The binder covered a patch of helix, strand and loop on its target, an L,D-TPase catalytic domain-containing protein from Pseudomonadota. On this surface, exposed hydrophobic side chains lay beside several arginines. The binder was a minibinder of 79 residues. All structures and binding outcomes here were computed, and none was checked by experiment.

Target sequence: MRLIPGLVASLSLGMFVFGAHADYTPVEALADSLPEADKVLVRKSERRLFLLRNGEPFREYRIALGGNPVGHKLKEGDQRTPEGDYHINWRNPNSDFHLSLSISYPNEEDIARAARKGVSAGGNIMIHGQKNGEEWFENFQQLRDWTEGCIAVTNAAMQEIWHAVPNGTPIRIEP

Starting design: QKKEKLLTPDEMIEFIIETENLTKEEYYKIFSKVFKAENEDDGTVKFYDKDGNLLLTVKAKDGRRLVINPDGSFTLYEN

A model of the two together, with the target as the first chain:
């Protein structure tokens, strides 16, 4: 369990004005109390994302994938979600999709393979929430694979992932 | 006093899998292409791809009705 000394200071904020996240929601406060993940595991065939600590899953989320969900991403525009070992390399709090964590696709091997085929490997593969302004439709979207290759979750799940998963965390994406 | 249940995404997936006798793999092969769903008058929901091709028709059994709500969630009405 991660101890968050700053959480006490954060709890002093007004609870119900939620512009640009200057204030808390109860969900954000709960997300701050989660253990820190040391690994993320994605199982594409199961449409599941797990947060792990010391080899033990402590959270599991339903995910949506790209429109061509079978197989490793080969090139830009193929709508495949990557497979393999990566890490979270940066994040966007101002995402068009609520919040985003960037996955380190393409790696050197992906780039070399794409170059041999004369194509771009693509990039900008994220874990993210729902499209801003379309979160009301979340329940339908999560029945299907609706991304261009990213890994999409509910906004509530994305809040938990955002706070539990630091940059540098390894992620393994399995078929 | 009819009963109704608002289904979560997981409950809706399980409902479709069970009703249509699918494997999870078969479900996702279809639902990687689904773009739109529409109600029919008889409590059937039809699922289409982005080009308007029909991919799946789901009819609840035993007189129950399945309905997609305007917000994209699903309600199952018991008889």
């Amino acid at each position: 369990m991660r101890l968050i000394p700053g959480l006490v200071a954060s709890l002093s904020l007004g609870m119900f004005v939620f512009g640009a996240h200057a204030d808390y929601t109860p969900v954000e406060a709960l997300a701050d109390s989660l253990p820190e993940a040391d690994k993320v595991l994605v199982r594409k065939s199961e449409r599941r994302l797990f947060l792990l600590r010391n080899g033990e899953p402590f959270r599991e989320y339903r995910i949506a994938l790209g429109g061509n969900p079978v197989g490793h991403k080969l090139k830009e525009g193929d709508q495949r979600t990557p497979e393999g070992d990566y890490h979270i390399n940066w994040r966007n709090p101002n995402s068009d999709f609520h919040l985003s964590l960037s996955i380190s696709y393409p790696n050197e091997e992906d780039i070399a393979r794409a170059a041999r085929k004369g194509v771009s490997a693509g990039g900008n593969i994220m874990i993210h929430g729902q499209k801003n302004g379309e979160e009301w439709f979340e329940n339908f979207q999560q029945l299907r694979d609706w991304t261009e290759g990213c890994i999409a979750v509910t906004n509530a799940a994305m809040q938990e992932i955002w706070h539990a998963v630091p940059n540098g965390t390894p992620i393994r994406i399995e078929p | 006093q009819k009963k109704e249940k608002l289904l979560t995404p997981d409950e809706m997936i399980e409902f479709i899998i069970e009703t249509e006798n699918l494997t999870k793999e078969e479900y996702y092969k279809i639902f990687s292409k689904v773009f739109k769903a529409e109600n029919e008058d008889d409590g059937t929901v039809k699922f289409y791809d982005k080009d308007g091709n029909l991919l799946l028709t789901v009819k609840a059994k035993d007189g129950r009705r399945l309905v997609i709500n305007p917000d994209g969630s699903f309600t199952l009405y018991e008889n």

At the start, the binder's first helix met the target's Arg48, Arg62 and Leu143. Its second helix reached Arg47, Arg62, the loop from Gly67 to Pro69, and the stretch from Leu143 to Asp145, while its strands gathered around the target's Phe140. Each candidate carried one or more swaps in the binder and was compared with the running best, initially the starting design.

## Candidate 1: position 31

Carrying phenylalanine 31 to methionine, the binder was predicted to attach less firmly. In the second helix, Phe31 had rested against the target's Arg144 and shared a backbone hydrogen bond with Asp145. Met31 leaned on the target's Phe140 instead, and the pose shifted. New contacts formed elsewhere, but the binder's Ala37 and Ile68 left Phe140. A flexible chain probably located the helix less well than the flat ring had, and the swap was dropped.

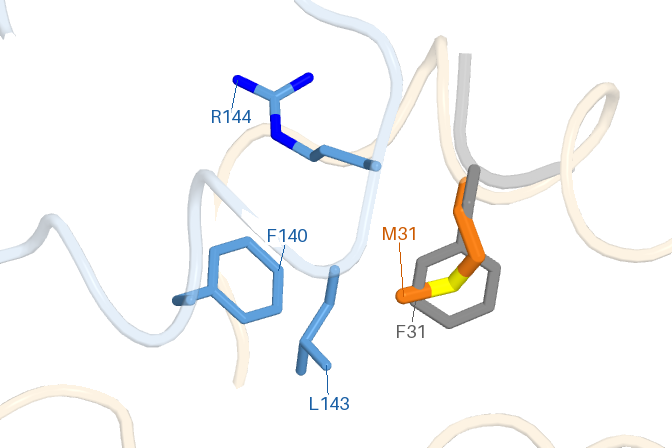
Phenylalanine 31 to methionine near the target's Phe140, Leu143 and Arg144, with the old binder laid onto the new pose, the old side chain gray, the new one orange and target residues blue. Dashes in these pictures mark polar contacts in a single prediction; the text follows the consensus of the predictions, so the two can differ.

## Candidate 2: positions 36, 71 and 74

For lysine 36 to arginine, aspartate 71 to phenylalanine and phenylalanine 74 to proline, the predicted verdict was much worse. No reliable pose emerged. Lys36 and Asp71 had only grazed the target, whereas Phe74 had covered its Phe140 and Leu143. Proline removes that ring and a backbone hydrogen-bond donor that strands often need, making it a plausible but unproven culprit.

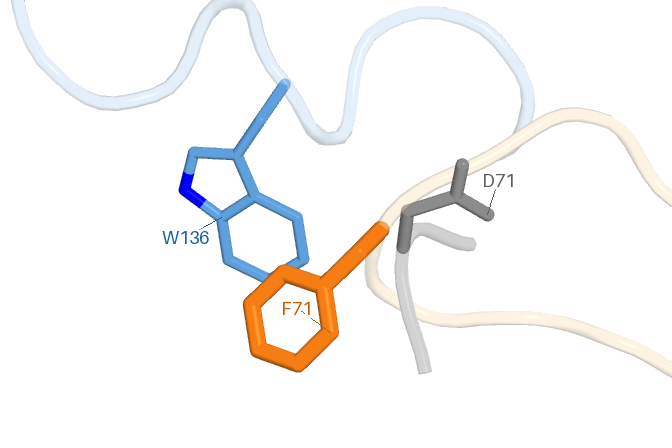
Aspartate 71 to phenylalanine near the target's Trp136, overlaid on the earlier pose.

## Candidate 3: positions 9, 33 and 73

Proline 9 to tyrosine, lysine 33 to asparagine and serine 73 to histidine were together strongly unfavorable in the prediction, which left the binder's placement uncertain. Lys33 had hydrogen-bonded to the target's Asn68 and the backbone of Gly67, a reach that the shorter asparagine may have lacked. Rings also replaced small residues at Ser73, against the target's Asn139, and at the lightly touching Pro9, so crowding was another possibility.

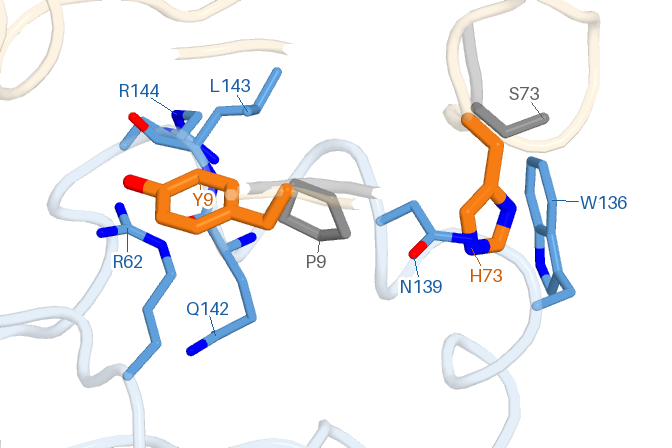
Proline 9 to tyrosine and serine 73 to histidine, overlaid on the earlier pose, with target residues including Arg62, Asn139 and Leu143.

## Candidate 4: positions 13, 27 and 71

The variant with isoleucine 13 to methionine, tyrosine 27 to glutamate and aspartate 71 to leucine looked like a far worse predicted binder than the running best. It had no trustworthy pose. Ile13 had lain against the target's Arg62 and Leu143, and Tyr27 had hydrogen-bonded to the backbone of Leu143. A charged glutamate beside that hydrophobic residue may have been costly, though its effect was not isolated.

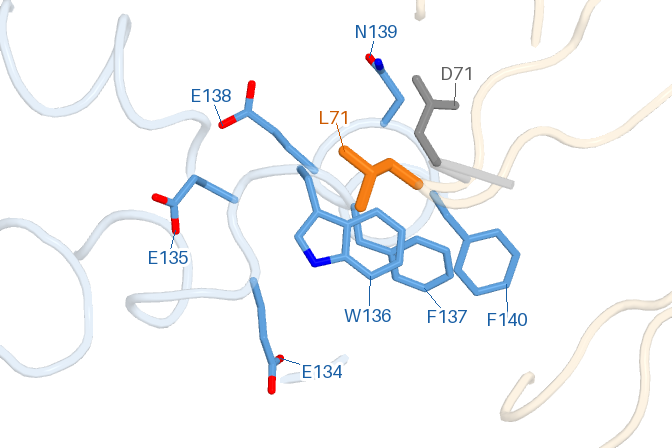
Aspartate 71 to leucine near the target's Trp136, Phe137 and Phe140, overlaid on the earlier pose.

## Candidate 5: positions 28 and 71

When it came to tyrosine 28 to glutamine with aspartate 71 to tryptophan, predicted binding got much worse, and the complex could not be modelled with confidence. Tyr28 had pressed on the target's Arg47 and hydrogen-bonded to Arg62. Asp71 had only brushed Trp136 and Phe137, but a loop aspartate can stabilize the binder's own turn, a job that tryptophan does poorly. Either swap could have been responsible.

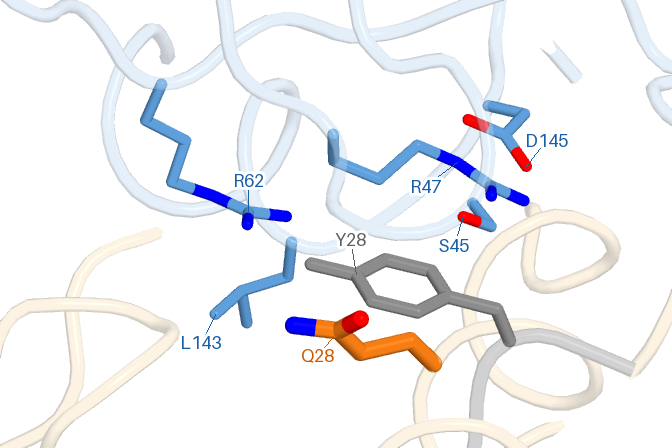
Tyrosine 28 to glutamine near the target's Ser45, Arg47 and Arg62, overlaid on the earlier pose.

## Candidate 6: positions 10, 24 and 27

With aspartate 10 to glutamate, lysine 24 to glutamine and tyrosine 27 to histidine, the binder was expected to hold the target far less firmly. Its position was unresolved. Asp10 had formed a salt bridge with the target's Arg48, and glutamate kept the charge but lengthened the side chain, perhaps spoiling the geometry. Histidine also put a smaller, more polar ring by the target's Leu143, while Lys24 had hardly reached Ser45.

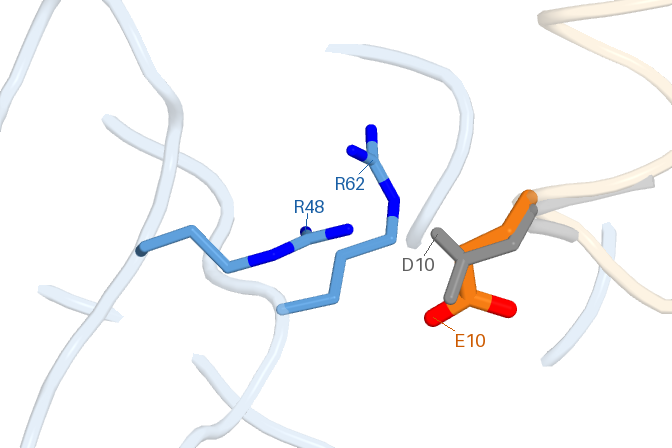
Aspartate 10 to glutamate near the target's Arg48 and Arg62, overlaid on the earlier pose.

## Candidate 7: positions 24 and 31

Carrying lysine 24 to methionine and phenylalanine 31 to glutamine, the binder was predicted to attach much less firmly, with no dependable pose. Lys24 had made little contact, so suspicion fell more naturally on the loss of Phe31 from the target's Arg144. Like methionine, glutamine offers no aromatic face for an arginine to lie against.

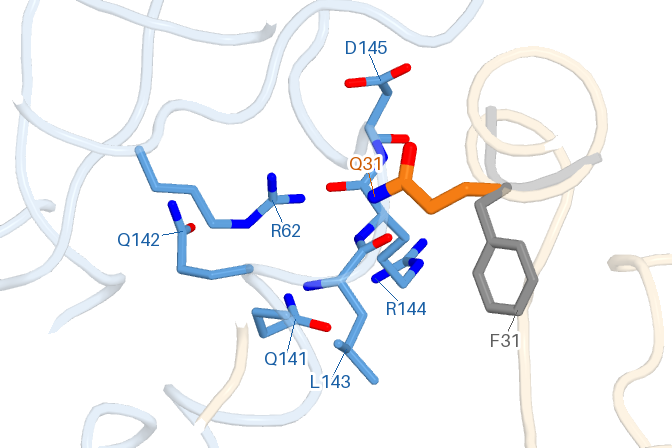
Phenylalanine 31 to glutamine near the target's Leu143, Arg144 and Asp145, overlaid on the earlier pose.

## Candidate 8: position 27

Summed up briefly, tyrosine 27 to phenylalanine was predicted to be far worse. The binder could no longer be placed reliably. This swap removed only a hydroxyl, the group able to hydrogen-bond to the backbone of the target's Leu143. The starting design, at least, seemed to depend on that link.

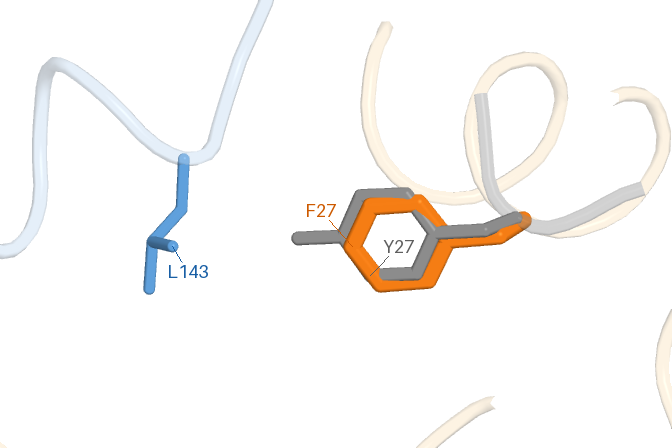
Tyrosine 27 to phenylalanine beside the target's Leu143.

## Candidate 9: positions 31 and 34

Phenylalanine 31 to tryptophan with valine 34 to leucine had an unfavorable computed effect, and the pose was uncertain. Both original residues had met the target's Arg144, Phe31 by packing and Val34 through a backbone hydrogen bond. The replacements kept the hydrophobic character but added bulk, which may have disturbed the close approach that backbone bonds require.

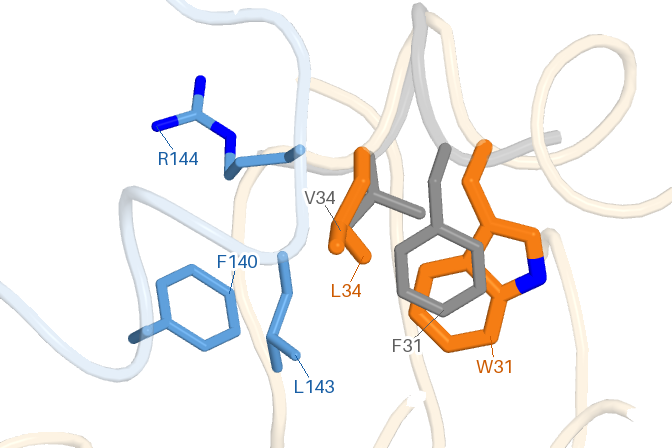
Valine 34 to leucine and phenylalanine 31 to tryptophan near the target's Phe140, Leu143 and Arg144, overlaid on the earlier pose.

## Candidate 10: positions 68 and 71

The variant with isoleucine 68 to phenylalanine and aspartate 71 to tyrosine looked much weaker than the running best in the prediction, and gave no convincing pose. Ile68 had sat against the target's Phe140, where a ring may not have fitted. Once again a large residue at binder position 71 accompanied a loss, though never as the only swap. The starting design remained the running best.

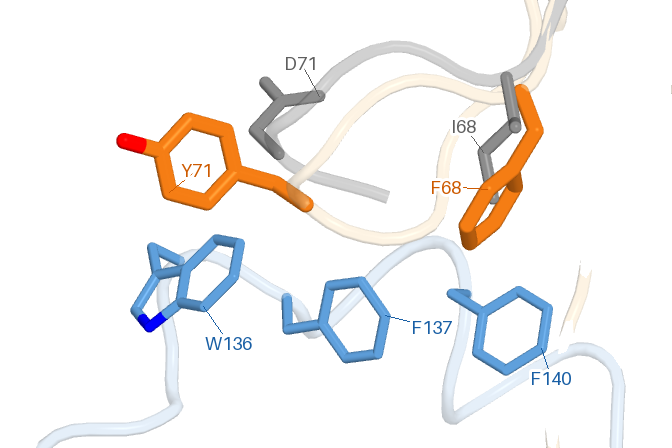
Aspartate 71 to tyrosine and isoleucine 68 to phenylalanine near the target's Trp136, Phe137 and Phe140, overlaid on the earlier pose.

## Candidate 11: positions 13, 36 and 38

As for isoleucine 13 to threonine, lysine 36 to glutamine and glutamate 38 to valine, predicted binding got far better. Ile13 had only packed against the target's Arg62 and Leu143, whereas Thr13 hydrogen-bonded to Arg62. Threonine keeps isoleucine's branched shape and adds a hydroxyl, which plausibly suited this charged neighbor. Gln36 touched the target's Ile4, and position 38 had no lasting contact before or after.

Elsewhere, the binder's Pro9 settled against Arg62 and Gln142, and Phe74 against Asn139. Its Phe47 and Ile68 eased off Phe140, and Ser73 off Asn139. No single swap could be credited, and all three were carried into the new running best.

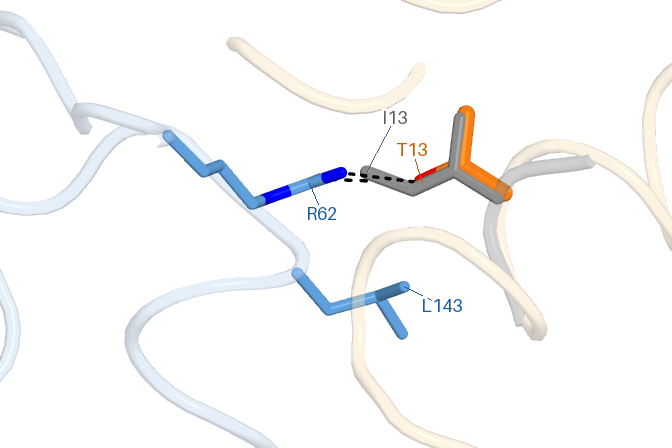
Isoleucine 13 to threonine near the target's Arg62 and Leu143, with the old binder laid onto the new pose.

## Candidate 12: positions 27, 31 and 33

With tyrosine 27 to isoleucine, phenylalanine 31 to tyrosine and lysine 33 to methionine, the modelled binder held the target much less firmly and had no clear pose. Isoleucine and methionine could not supply side-chain hydrogen bonds to the target's Leu143, Gly67 or Asn68. Tyrosine also added a hydroxyl where Phe31 had nestled against Leu143 and Arg144. Any of these might have mattered.

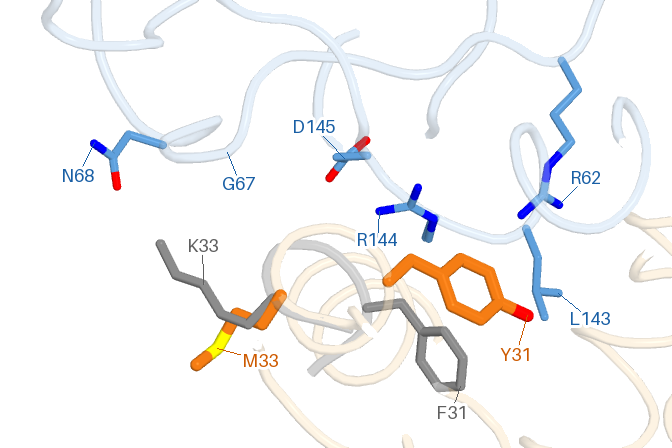
Phenylalanine 31 to tyrosine and lysine 33 to methionine, overlaid on the earlier pose, with target residues including Gly67, Asn68, Leu143 and Arg144.

## Candidate 13: positions 24 and 47

Carrying lysine 24 to arginine and phenylalanine 47 to leucine, the binder was expected to attach far less firmly. No credible pose was found. In the running best, Lys24 formed a salt bridge with the target's Glu46, which arginine could in principle have kept, and the binder's Phe47 only skimmed Leu143. The contacts did not explain so large a loss.

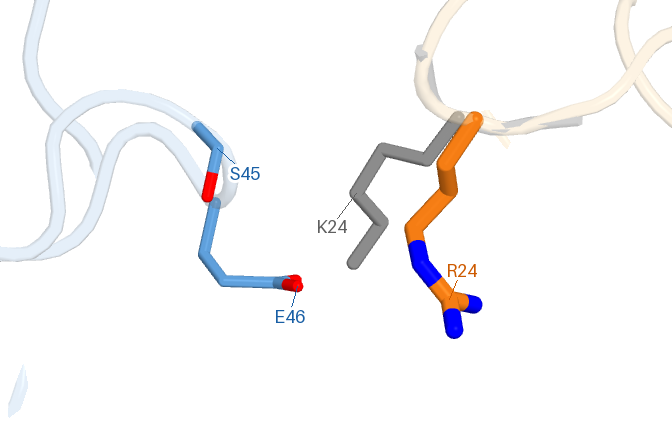
Lysine 24 to arginine near the target's Ser45 and Glu46, overlaid on the earlier pose.

## Candidate 14: positions 10, 73 and 74

The short predicted verdict on aspartate 10 to glutamate, serine 73 to glutamate and phenylalanine 74 to leucine was much worse. The binder's placement became doubtful. Asp10 had by now been bridging the target's Arg48 and Arg62, an arrangement probably sensitive to length. Leucine offered less surface than Phe74 had spread over Asn139, Phe140 and Leu143, and Glu73 brought a charge beside Asn139. Their effects could not be separated.

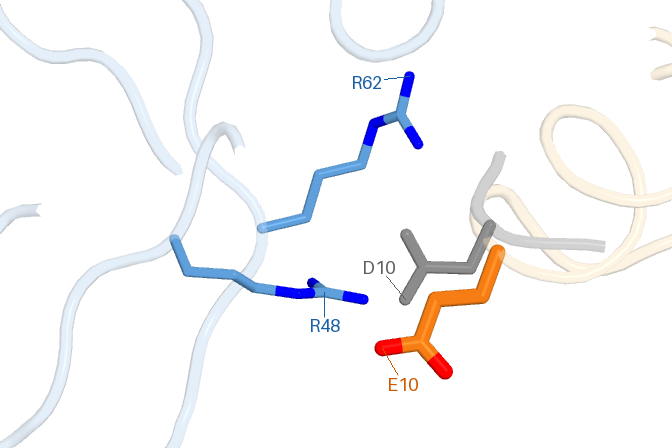
Aspartate 10 to glutamate beside the target's Arg48 and Arg62, overlaid on the earlier pose.

## Candidate 15: positions 32, 36 and 37

Serine 32 to methionine, glutamine 36 to tryptophan and alanine 37 to isoleucine were computed to be highly unfavorable, leaving no well-defined pose. Ser32 had fitted against the target's Pro69 and Asp145, Gln36 against Ile4, and Ala37 against Phe140. Every swap added bulk, so the likely problem was a lack of room.

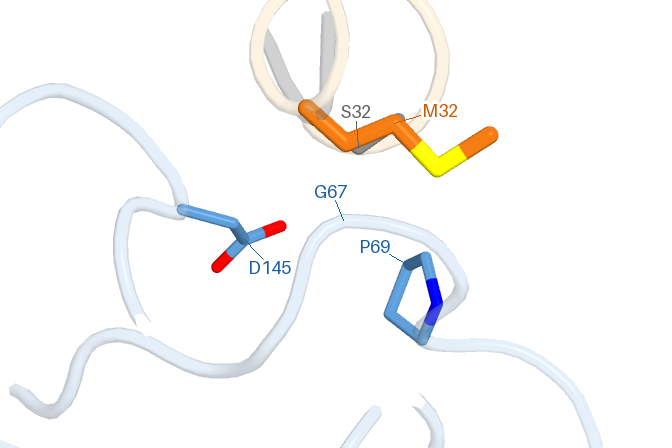
Serine 32 to methionine near the target's Gly67, Pro69 and Asp145, overlaid on the earlier pose.

## Candidate 16: positions 17 and 27

The variant with isoleucine 17 to leucine and tyrosine 27 to phenylalanine looked like a better predicted binder than the running best. Position 17 had no steady contact with the target in either form. Phe27 gave up the hydrogen bond to the target's Leu143 and only brushed that residue and Arg62, so the contacts did not account for the gain.

The same swap at position 27 had fared very badly on its own in the starting design. Perhaps Leu17 adjusted the packing of the helices, or the swaps inherited from candidate 11 made the hydroxyl dispensable. Both new swaps were carried forward.

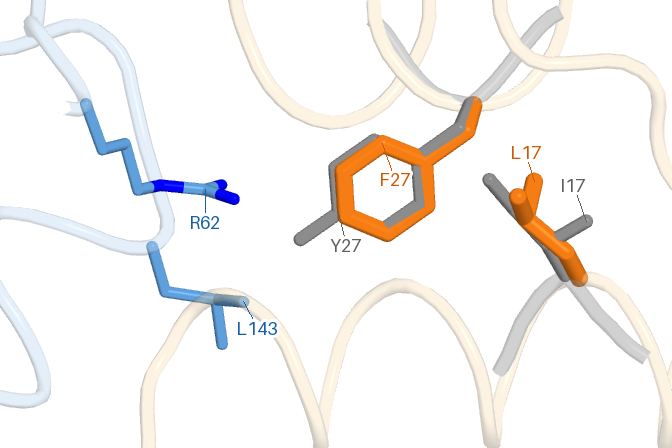
Tyrosine 27 to phenylalanine and isoleucine 17 to leucine, with the target's Arg62 and Leu143.

## Candidate 17: position 28

When it came to tyrosine 28 to asparagine, predicted binding got better. Tyr28 had rested on the target's Arg47. Asn28 kept that contact and added a hydrogen bond to the backbone of Ser45, which probably explained the gain. The longer glutamine had been part of a losing candidate, but with another swap and in a different background.

Meanwhile, the binder's Lys24 lost its salt bridge to Glu46 and came near the like-charged Arg62, apparently a tolerable price. This candidate became the running best.

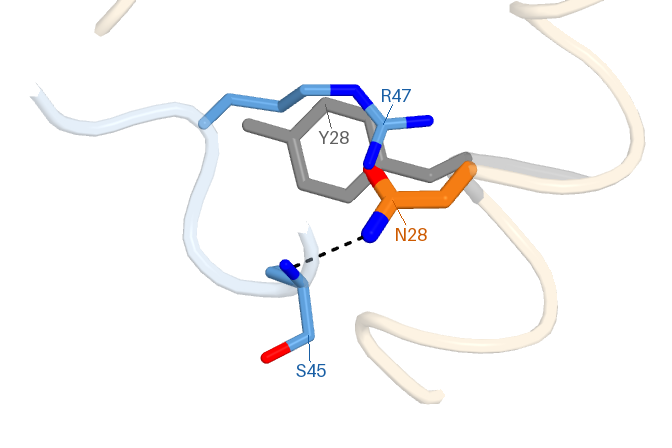
Tyrosine 28 to asparagine near the target's Ser45 and Arg47, with the old binder laid onto the new pose.

## Candidate 18: positions 35 and 36

With phenylalanine 35 to threonine and glutamine 36 to glutamate, the binder was predicted to hold the target far less firmly, and its pose was no longer secure. Both original strand residues had only just reached the target's Phe140, with Phe35 also grazing Arg144. Such light contacts explained little, though losing the ring or adding a charge might have unsettled the strand.

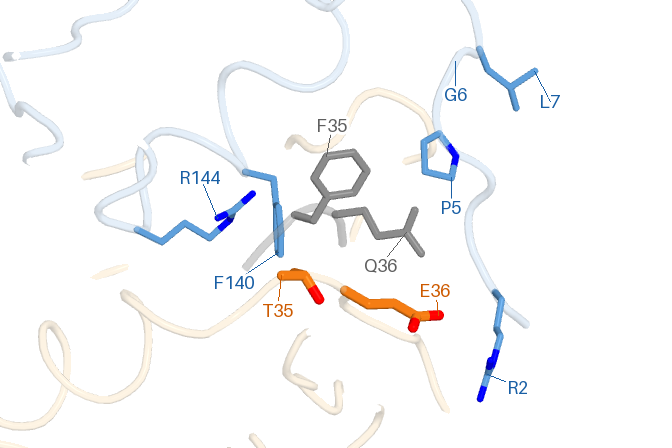
Phenylalanine 35 to threonine and glutamine 36 to glutamate, with target residues including Phe140 and Arg144.

## The final design and its lessons

The overall best was candidate 17, which had a confidently modelled interface and was predicted to bind far better than the starting design. It differed from the start at Thr13, Leu17, Phe27, Asn28, Gln36 and Val38.

Final design: QKKEKLLTPDEMTEFILETENLTKEEFNKIFSKVFQAVNEDDGTVKFYDKDGNLLLTVKAKDGRRLVINPDGSFTLYEN

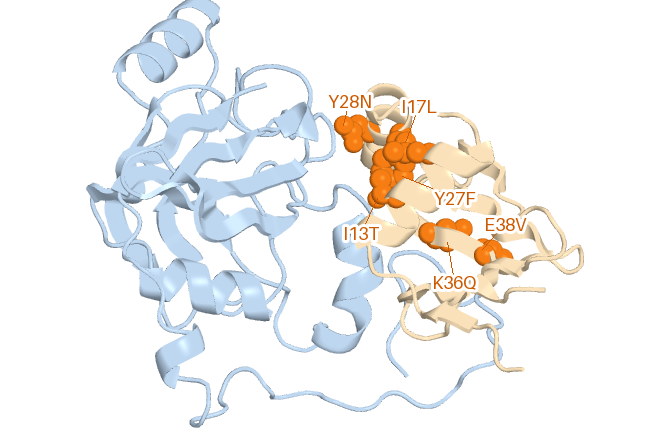
The whole final complex, with the target pale blue, the binder pale orange and the side chains that differ from the start as orange spheres.

The predictions favored short polar side chains along the target's arginine-rich edge: Asp10 between Arg48 and Arg62, Thr13 bonded to Arg62, and Asn28 against Arg47 and the backbone of Ser45. Of these, only Asn28 was shown to help by a lone swap. Around the target's Phe140 and Leu143, they favored a close hydrophobic cover from the binder's Met12, Phe31, Ala37, Ile68 and Phe74. Between the target's Gly67 loop and its Arg144 and Asp145, the favored designs kept a small Ser32, a long hydrogen-bonding Lys33, and backbone bonds from Phe31 and Val34.

The predictions argued against replacing the binder's Phe31, lengthening Asp10, adding bulk at positions 32, 34, 37 or 68, removing the ring of Phe74, or putting large hydrophobic residues at position 71. Most of these warnings came from grouped swaps and were therefore tentative. At position 27 they favored a six-membered aromatic ring, with the need for its hydroxyl depending on the rest of the binder.